# Substitutions in an antibody Fv against a Gemella DUF3173 protein

An isoleucine near the end of a helix stood out on the target, a DUF3173 family protein from Gemella: the starting antibody Fv both surrounded its side chain and hydrogen-bonded to its backbone. Every structure, gain, loss and neutral effect described here was computed, not measured.

Target sequence: MITITYKDVMHLGFPKHTARSVIKQAKVQLVNRGYTIYENNRIGTVPKEIVEEILGLKFPIQEDIA

Starting Fv: VH: QVQLVQSGAEVKKPGASVKVSCKASGYTFTNYQIHWVRQAPGQGLEWVGWIHPDFGIDFYAQKFRGRVTMTRDTSISTAYMELSRLRSDDTAVYYCARMLPPTTGYYGSFDPWGRGTLVTVSS VL: QAVLTQPPSVSGAPGQRVTISCTGSSSFIGGGYYVHWYQQLPGTAPKLLIYENNKRPSGVPDRFSGSKSGTSASLAITGLQAEDEADYYCQSFDSSTGAIVFGGGTQLTVL

Folding the sequences together gives this model.
Amino acid sequence: MITITYKDVMHLGFPKHTARSVIKQAKVQLVNRGYTIYENNRIGTVPKEIVEEILGLKFPIQEDIA
Amino acid sequence: QVQLVQSGAEVKKPGASVKVSCKASGYTFTNYQIHWVRQAPGQGLEWVGWIHPDFGIDFYAQKFRGRVTMTRDTSISTAYMELSRLRSDDTAVYYCARMLPPTTGYYGSFDPWGRGTLVTVSS
Amino acid sequence: QAVLTQPPSVSGAPGQRVTISCTGSSSFIGGGYYVHWYQQLPGTAPKLLIYENNKRPSGVPDRFSGSKSGTSASLAITGLQAEDEADYYCQSFDSSTGAIVFGGGTQLTVL
């Protein structure tokens, strides 16, 4: 499973506060779906798929951006 | 049938605020971002920002940060855009549009669009 | 300023082929990001015409086609018809700002 941090969201051009909010809301939603490990404030990574839902995009499997 | 129905035309004075609504039907409102795009008379399309109705996350074009707020009411499947401290160059048709996620890659497309809401700012 | 550059206008006679270009002003379009195209008939909302570079939604005739190469995308219209007279916009994503970007638009006139 590929996981995403707020830094990966920032690499798409989003400011830090937006990127952190995306990760926070991803964790809230994962807890609501029964993944209670994400209640842990020290976990800073989430599966890429929920971030893709929030942002309306897909992370490429292997980005060719030079 | 999937549609976005927008509120009616508005006439405002400089310095006022306007709030435009966009009611979704025919799909699960909470699954898709709603974007706002404006078009000044005789001009091109200008992206304003988006809100994700489920997560409540919003993101705005830098030009509009500090003057625009996007909200939603999921109980009535409605998105809102409020623009404050209006000036004459805010005169435009304001469209809402649903973003369809891409099959691969980074970006989605917009389908459908609302009919637009004309906001006229004049003294 | 638009990051995506389109010609302001193009024209063609009925039955002809026209193309409309969409070029990024930096490496961001060349980063593998999709280009989408919208048709805006006079007095109406934009309508999705081509998505993900070259795909047509249901109901769009196959005389509309899209392509992308390097930092440039192209919309082609063959068998030009009077009802094709409209404004055409490309749209992509700017990864330096996280923003959606539209091209400046192209007014197609059918002669």
């Amino acid at each position: 499973m590929i996981t995403i941090t707020y830094k990966d969201v920032m690499h798409l051009g989003f400011p830090k506060h937006t990127a952190r909010s995306v990760i926070k809301q991803a964790k809230v939603q994962l807890v609501n779906r029964g993944y209670t490990i994400y209640e842990n404030n020290r976990i800073g990574t989430v599966p890429k798929e929920i971030v893709e839902e929030i942002l309306g995009l897909k992370f490429p499997i292997q980005e060719d951006i030079a | 049938q999937v549609q976005l129905v927008q509120s009616g035309a508005e006439v405002k004075k400089p310095g006022a605020s306007v709030k435009v609504s966009c009611k979704a039907s025919g799909y699960t409102f909470t699954n898709y971002q709603i974007h706002w795009v404006r078009q000044a008379p005789g001009q091109g399309l200008e992206w304003v920002g988006w809100i994700h109705p489920d997560f409540g996350i919003d993101f705005y074009a830098q030009k509009f940060r500090g003057r625009v707020t996007m909200t939603r009411d999921t109980s009535i499947s409605t998105a809102y855009m409020e623009l404050s401290r209006l000036r004459s160059d805010d005169t435009a048709v304001y469209y809402c549009a649903r973003m369809l996620p891409p099959t691969t890659g980074y970006y989605g497309s917009f389908d459908p669009w609302g009919r637009g809401t004309l906001v006229t700012v004049s003294s | 300023q638009a990051v995506l550059t389109q010609p302001p206008s193009v024209s063609g006679a009925p039955g002809q082929r026209v193309t409309i270009s969409c070029t990024g002003s930096s490496s961001f379009i060349g980063g593998g990001y999709y280009v989408h195209w919208y048709q805006q008939l006079p007095g109406t909302a934009p309508k999705l015409l081509i998505y993900e570079n070259n795909k047509r939604p249901s109901g769009v005739p196959d005389r509309f086609s899209g392509s992308k190469s390097g930092t440039s995308a192209s919309l082609a219209i063959t068998g030009l018809q009077a009802e094709d007279e409209a404004d055409y916009y490309c749209q992509s994503f700017d990864s330096s700002t996280g923003a959606i970007v539209f091209g400046g638009g192209t007014q197609l006139t059918v002669l």

Residues were numbered sequentially along each chain, without an antibody numbering scheme. That isoleucine, target Ile54, lay against heavy-chain His52, Phe55 and Ile57 of CDR-H2. CDR-H3 followed the target loop from Gly56 to Lys58, while CDR-L3 met target Leu12, Gly13 and Phe14. Each round modified the incumbent, the best design up to that point.

## 1. Heavy-chain p.Ile57Leu

The p.Ile57Leu substitution was disfavored by the calculation and dropped. Heavy-chain Ile57 had rested against target Val22, Gln25 and Ile54, whereas the variant could not be placed reliably. Leucine is equally large and similarly hydrophobic, so the position of the branch may have mattered.

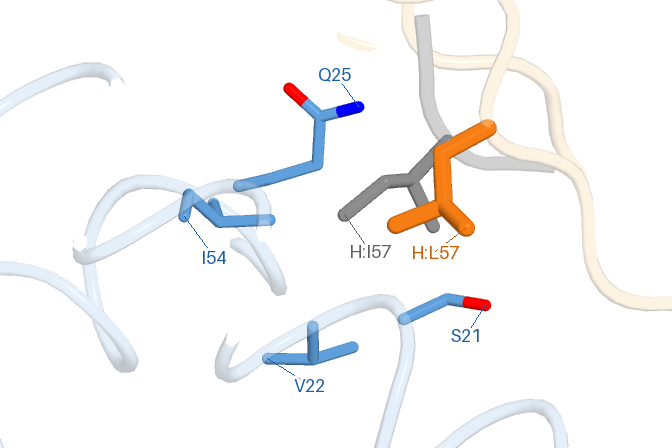
Heavy-chain p.Ile57Leu, with the old side chain gray, the new one orange, and target Ser21, Val22, Gln25 and Ile54 blue. Each close-up shows one of several predicted models, with close polar atoms joined by dashes; a bond that most other predictions lack is treated as absent in the text.

## 2. Light-chain p.Phe93Met

For p.Phe93Met, the predicted effect was strongly negative, and the incumbent stayed. The light-chain ring had packed against target Leu12 and Phe14; with methionine, no dependable complex emerged. A flexible chain was perhaps a poor replacement for a flat ring on this nonpolar patch.

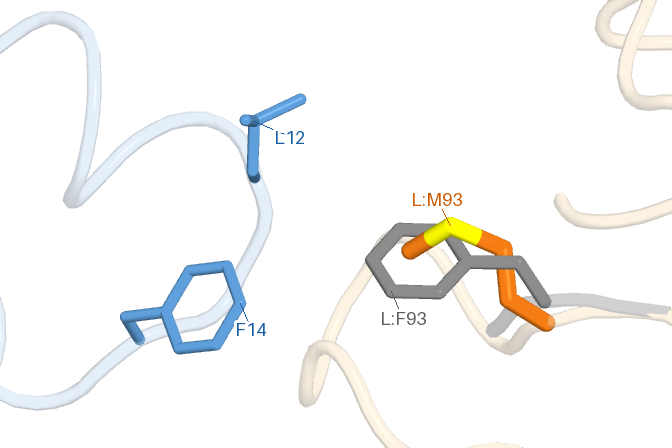
Light-chain p.Phe93Met, overlaid on the earlier pose beside target Leu12 and Phe14.

## 3. Heavy-chain p.Ile57Thr

The p.Ile57Thr substitution was predicted to impair binding severely and was discarded. Its pose was uncertain. Threonine kept isoleucine's beta branch but was smaller and polar, which probably suited target Val22 and Ile54 poorly. Together with round 1, this suggested a need for both shape and hydrophobic bulk.

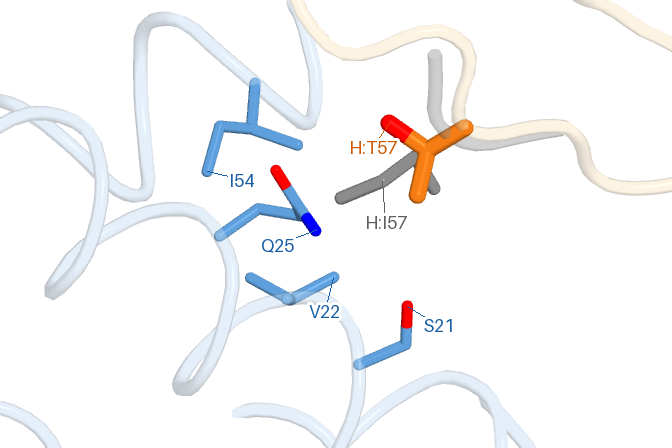
Heavy-chain p.Ile57Thr, overlaid on the earlier pose with target Ser21, Val22, Gln25 and Ile54.

## 4. Light-chain p.Tyr34Ser

The calculation strongly favored p.Tyr34Ser, which entered the incumbent. Neither residue at this CDR-L1 position touched the target consistently. Elsewhere, heavy-chain Tyr106 gained packing against target Lys58, heavy-chain Gly108 formed a backbone hydrogen bond with target Gly56, and light-chain Phe93 reached target Leu57. Removing a bulky ring may have let the neighboring loops settle against the target.

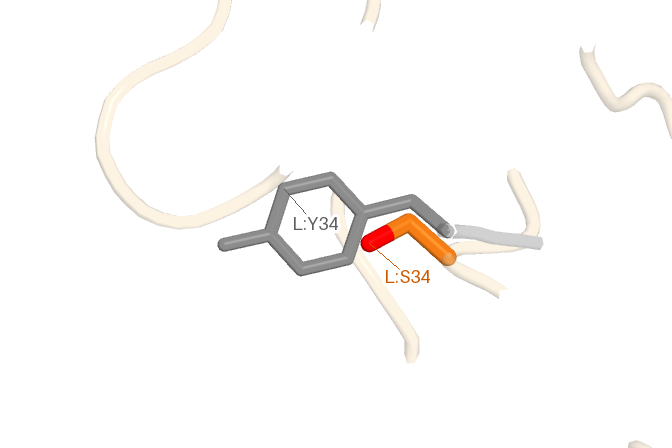
Light-chain p.Tyr34Ser, with no target residue near enough to draw.

## 5. Heavy-chain p.Tyr106Pro / light-chain p.Phe93Arg

The p.Tyr106Pro/p.Phe93Arg pair was predicted to impair binding and was not kept. Heavy-chain Tyr106 had lain along target Lys58, Phe59 and Pro60, sharing a backbone hydrogen bond with Lys58. Proline, which restricts the backbone and lacks an amide hydrogen, held none of these contacts.

Light-chain Arg93 still touched target Leu57 and bonded to the Gly56 backbone, but left Phe14. Despite some new CDR-H3 packing, the backbone bonds from heavy-chain Gly108 and light-chain Ser95 also disappeared. Neither substitution could be blamed alone.

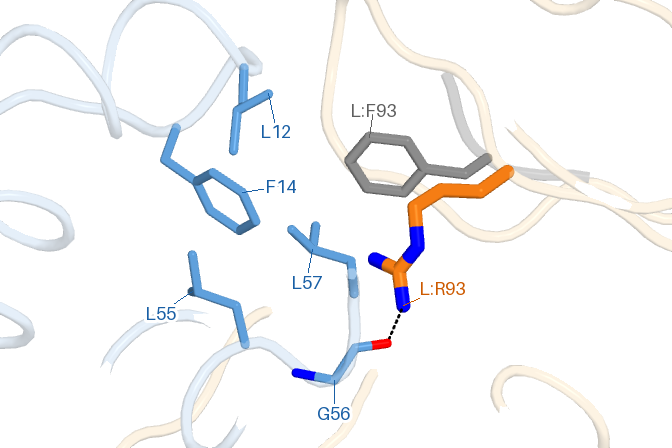
Light-chain p.Phe93Arg among target Leu12, Phe14, Leu55, Gly56 and Leu57.

## 6. Heavy-chain p.Tyr106Gly / light-chain p.Phe93Arg

The p.Tyr106Gly/p.Phe93Arg pair was heavily disfavored by the calculation, leaving the incumbent in place. No trustworthy pose was obtained. Gone were the heavy-chain ring along target Lys58 to Pro60 and the light-chain ring against target Phe14 and Leu57, and glycine may also have loosened CDR-H3.

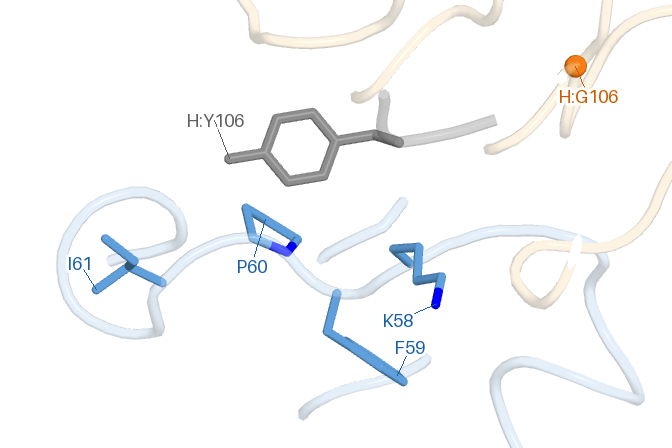
Heavy-chain p.Tyr106Gly, overlaid on the earlier pose with target Lys58, Phe59, Pro60 and Ile61.

## 7. Heavy-chain p.Pro102Glu / light-chain p.Gly98Ala

The predicted effect of p.Pro102Glu/p.Gly98Ala was large and negative, so both were dropped. Heavy-chain Pro102 had contacted target Leu57 and Lys58; glutamate found no lasting partner, even with that lysine available. Light-chain Ala98 preserved the backbone bond to target Leu12 and added packing against Gly13 and Phe14. However, light-chain Phe93 lost target Phe14, and heavy-chain Gly108 lost its bond to target Gly56. Lost proline rigidity or crowding by the new methyl could have contributed.

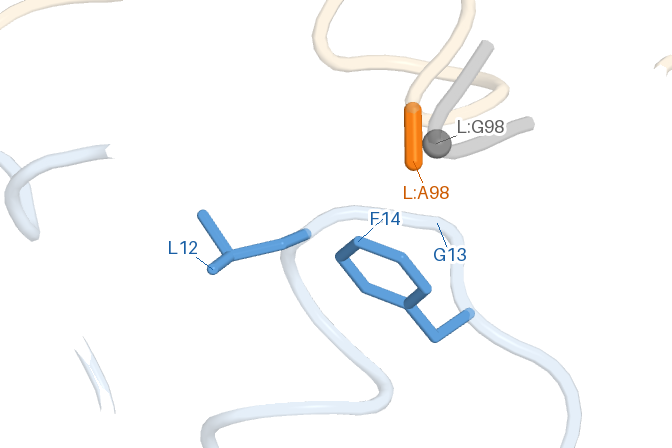
Light-chain p.Gly98Ala beside target Leu12, Gly13 and Phe14.

## 8. Light-chain p.Gly32Tyr

The p.Gly32Tyr substitution was predicted to improve binding and was carried forward. Where glycine had made no stable contact, tyrosine reached target Pro60 and Asp64 and hydrogen-bonded to the latter. Neighboring light-chain Tyr33 also gained a bond to the target Lys58 backbone. Aromatic rings sit well against proline, and this one apparently extended the interface into CDR-L1.

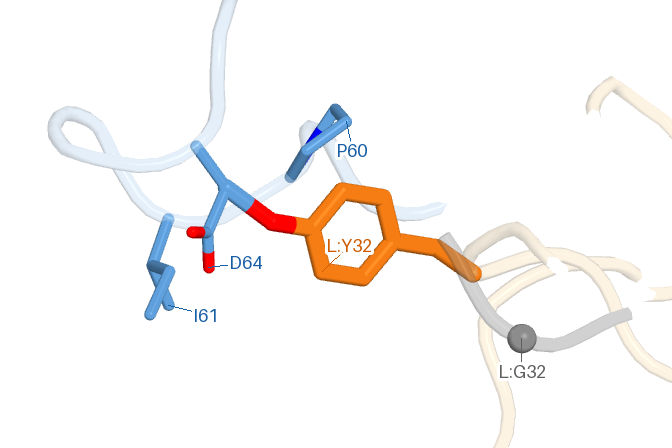
Light-chain p.Gly32Tyr near target Pro60, Ile61 and Asp64, with the old binder overlaid on the new pose.

## 9. Heavy-chain p.Tyr106Gln

The predicted effect of p.Tyr106Gln was neutral, and tyrosine was retained. Glutamine kept the backbone bond with target Lys58 but gave up the packing along Lys58, Phe59 and Pro60. Light-chain Tyr32 also lost its bond to target Asp64. At heavy-chain position 106, the backbone therefore seemed more important than the ring.

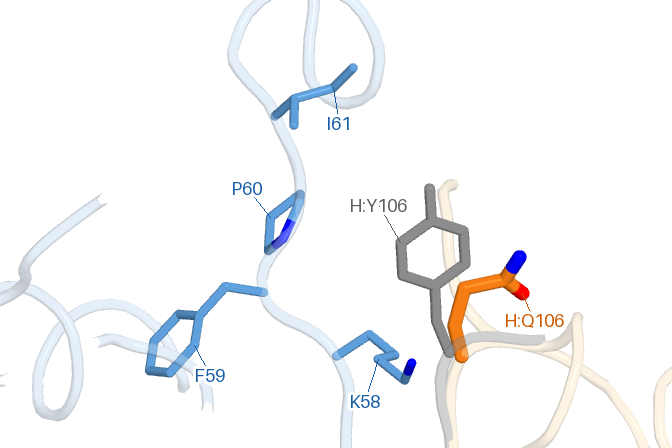
Heavy-chain p.Tyr106Gln alongside target Lys58, Phe59, Pro60 and Ile61.

## 10. Heavy-chain p.His52Val/p.Met99Asn

The calculation strongly disfavored p.His52Val/p.Met99Asn, and the incumbent stood. Heavy-chain His52 had touched target Ile54, and heavy-chain Met99 had covered target Gly56; the variant had no reliable placement. Shortening the first side chain or making the second polar could have disrupted this packing, but the two were not separated.

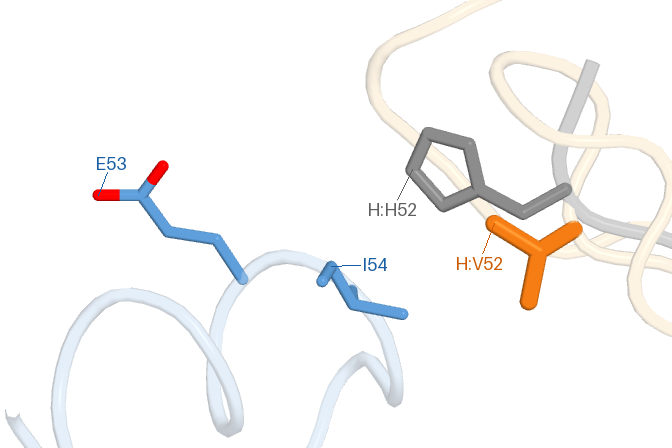
Heavy-chain p.His52Val next to target Glu53 and Ile54.

## 11. Heavy-chain p.Gln33Glu

The p.Gln33Glu substitution was predicted to impair binding greatly and was rejected. In CDR-H1, Gln33 had hydrogen-bonded to the backbone of target Ile54 and Leu55, while glutamate left the complex poorly defined. Although similar in shape, glutamate cannot donate hydrogen bonds, and its charge was probably unwelcome beside the carbonyls at this helix end.

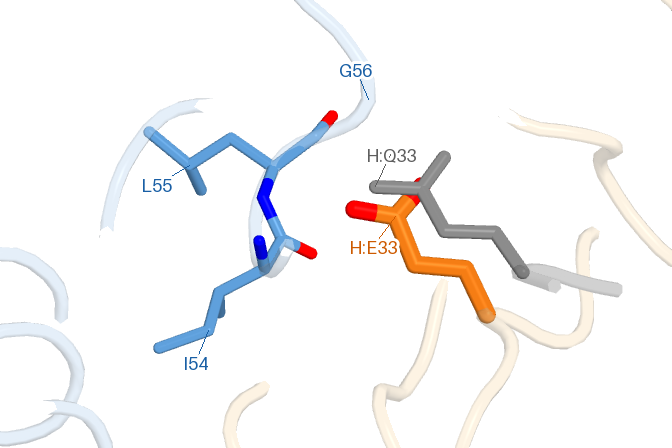
Heavy-chain p.Gln33Glu with target Ile54, Leu55 and Gly56.

## 12. Heavy-chain p.Met99Leu/p.Ser109Gly

The p.Met99Leu/p.Ser109Gly pair had a positive predicted effect, and both joined the incumbent. Leucine covered target Gly56 as methionine had, and heavy-chain position 109 remained without a persistent contact. Hydrogen bonds from heavy-chain Gly108 to target Gly56 and from light-chain Tyr32 to target Asp64 were lost. The contacts did not explain the gain, and neither substitution could be credited alone.

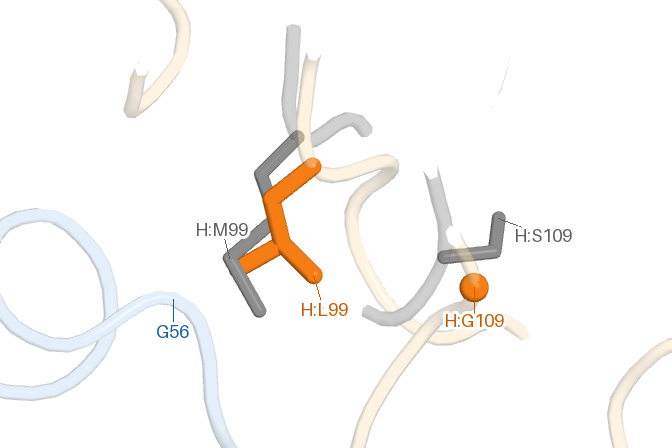
Heavy-chain p.Met99Leu/p.Ser109Gly with target Gly56.

## 13. Heavy-chain p.Tyr32His

The calculation was indifferent to heavy-chain p.Tyr32His, which was not adopted. Neither ring at this CDR-H1 position engaged the target steadily, consistent with the outcome. On the other chain, light-chain Tyr32 gained a contact with target Ile65, without evident benefit.

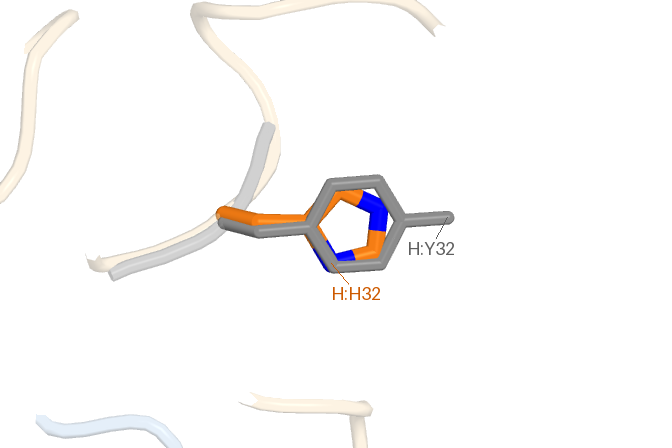
Heavy-chain p.Tyr32His, with no target residue close enough to show.

## 14. Light-chain p.Ser96Met

Predicted binding was essentially unchanged by p.Ser96Met, so serine stayed. Both residues only grazed target Leu12 and Gly13. The longer hydrophobic side chain apparently found nothing more to cover from this part of CDR-L3.

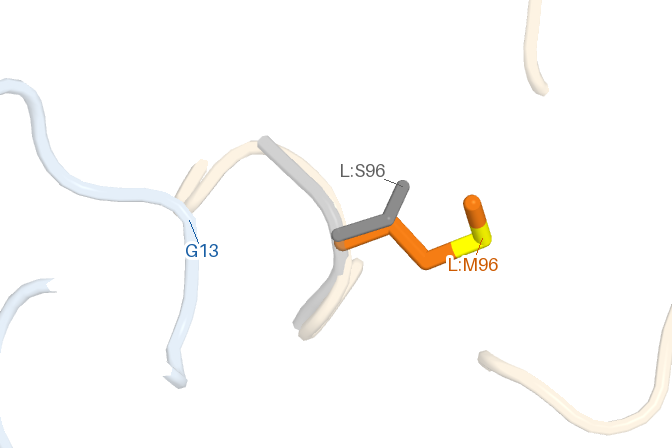
Light-chain p.Ser96Met near target Gly13.

## 15. Light-chain p.Tyr32His/p.Thr97Ser

The p.Tyr32His/p.Thr97Ser pair was neither favored nor disfavored by the calculation, and the incumbent remained. Histidine lay against target Pro60 as tyrosine had, suggesting that either ring could serve. Serine, like threonine before it, merely brushed target Leu12 and Gly13.

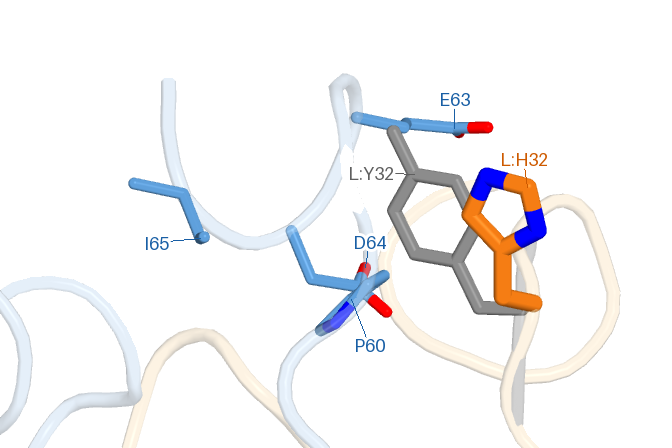
Light-chain p.Tyr32His with target Pro60, Glu63, Asp64 and Ile65.

## The resulting design and the target's preferences

The best design was the incumbent from round 12, carrying light-chain p.Gly32Tyr/p.Tyr34Ser and heavy-chain p.Met99Leu/p.Ser109Gly. The calculation strongly favored it over the start, and its interface was modelled with confidence.

Final Fv: VH: QVQLVQSGAEVKKPGASVKVSCKASGYTFTNYQIHWVRQAPGQGLEWVGWIHPDFGIDFYAQKFRGRVTMTRDTSISTAYMELSRLRSDDTAVYYCARLLPPTTGYYGGFDPWGRGTLVTVSS VL: QAVLTQPPSVSGAPGQRVTISCTGSSSFIGGYYSVHWYQQLPGTAPKLLIYENNKRPSGVPDRFSGSKSGTSASLAITGLQAEDEADYYCQSFDSSTGAIVFGGGTQLTVL

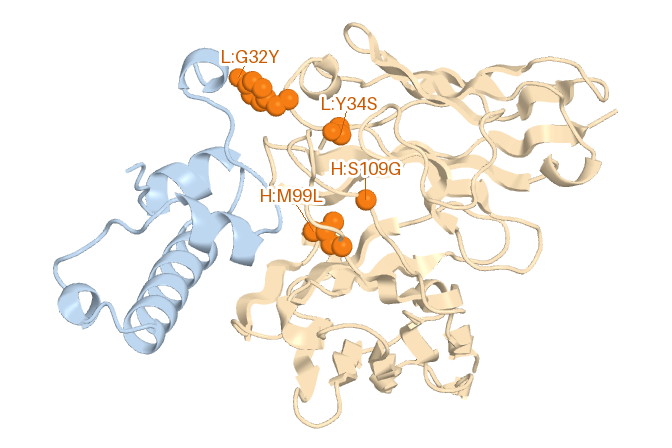
The whole final complex, with the target pale blue, the binder pale orange and the side chains that differ from the start as orange spheres.

The predictions favored a binder that combined hydrogen bonds to the target's backbone with closely fitted packing. Around target Ile54 and Leu55, that meant a neutral hydrogen-bond donor at heavy-chain Gln33 and a beta-branched hydrophobe at heavy-chain Ile57. Heavy-chain Trp50, His52, Phe55 and Phe59 supplied further ring contacts, though none was tested alone. Against target Phe14 and Leu57, aromatic light-chain Phe93 was preferred, while light-chain Ser95 and Gly98 paired with the backbone of target Gly13 and Leu12.

Along target Gly56 to Pro60, the favored arrangement had nonpolar heavy-chain Leu99 and Pro102, with Leu99 accompanied by Gly109, and a backbone bond from heavy-chain position 106, where tyrosine or glutamine served. In the light chain, it had a ring at position 32 against target Pro60 and a small serine at position 34, which seemed to act indirectly.

The predictions argued against a negative charge at heavy-chain position 33, altered branching or polarity at heavy-chain position 57, and loss of the ring at light-chain position 93. In the heavy chain, proline or glycine at 106, glutamate at 102, valine at 52 and asparagine at 99 were also suspect, although each appeared only within a disfavored pair.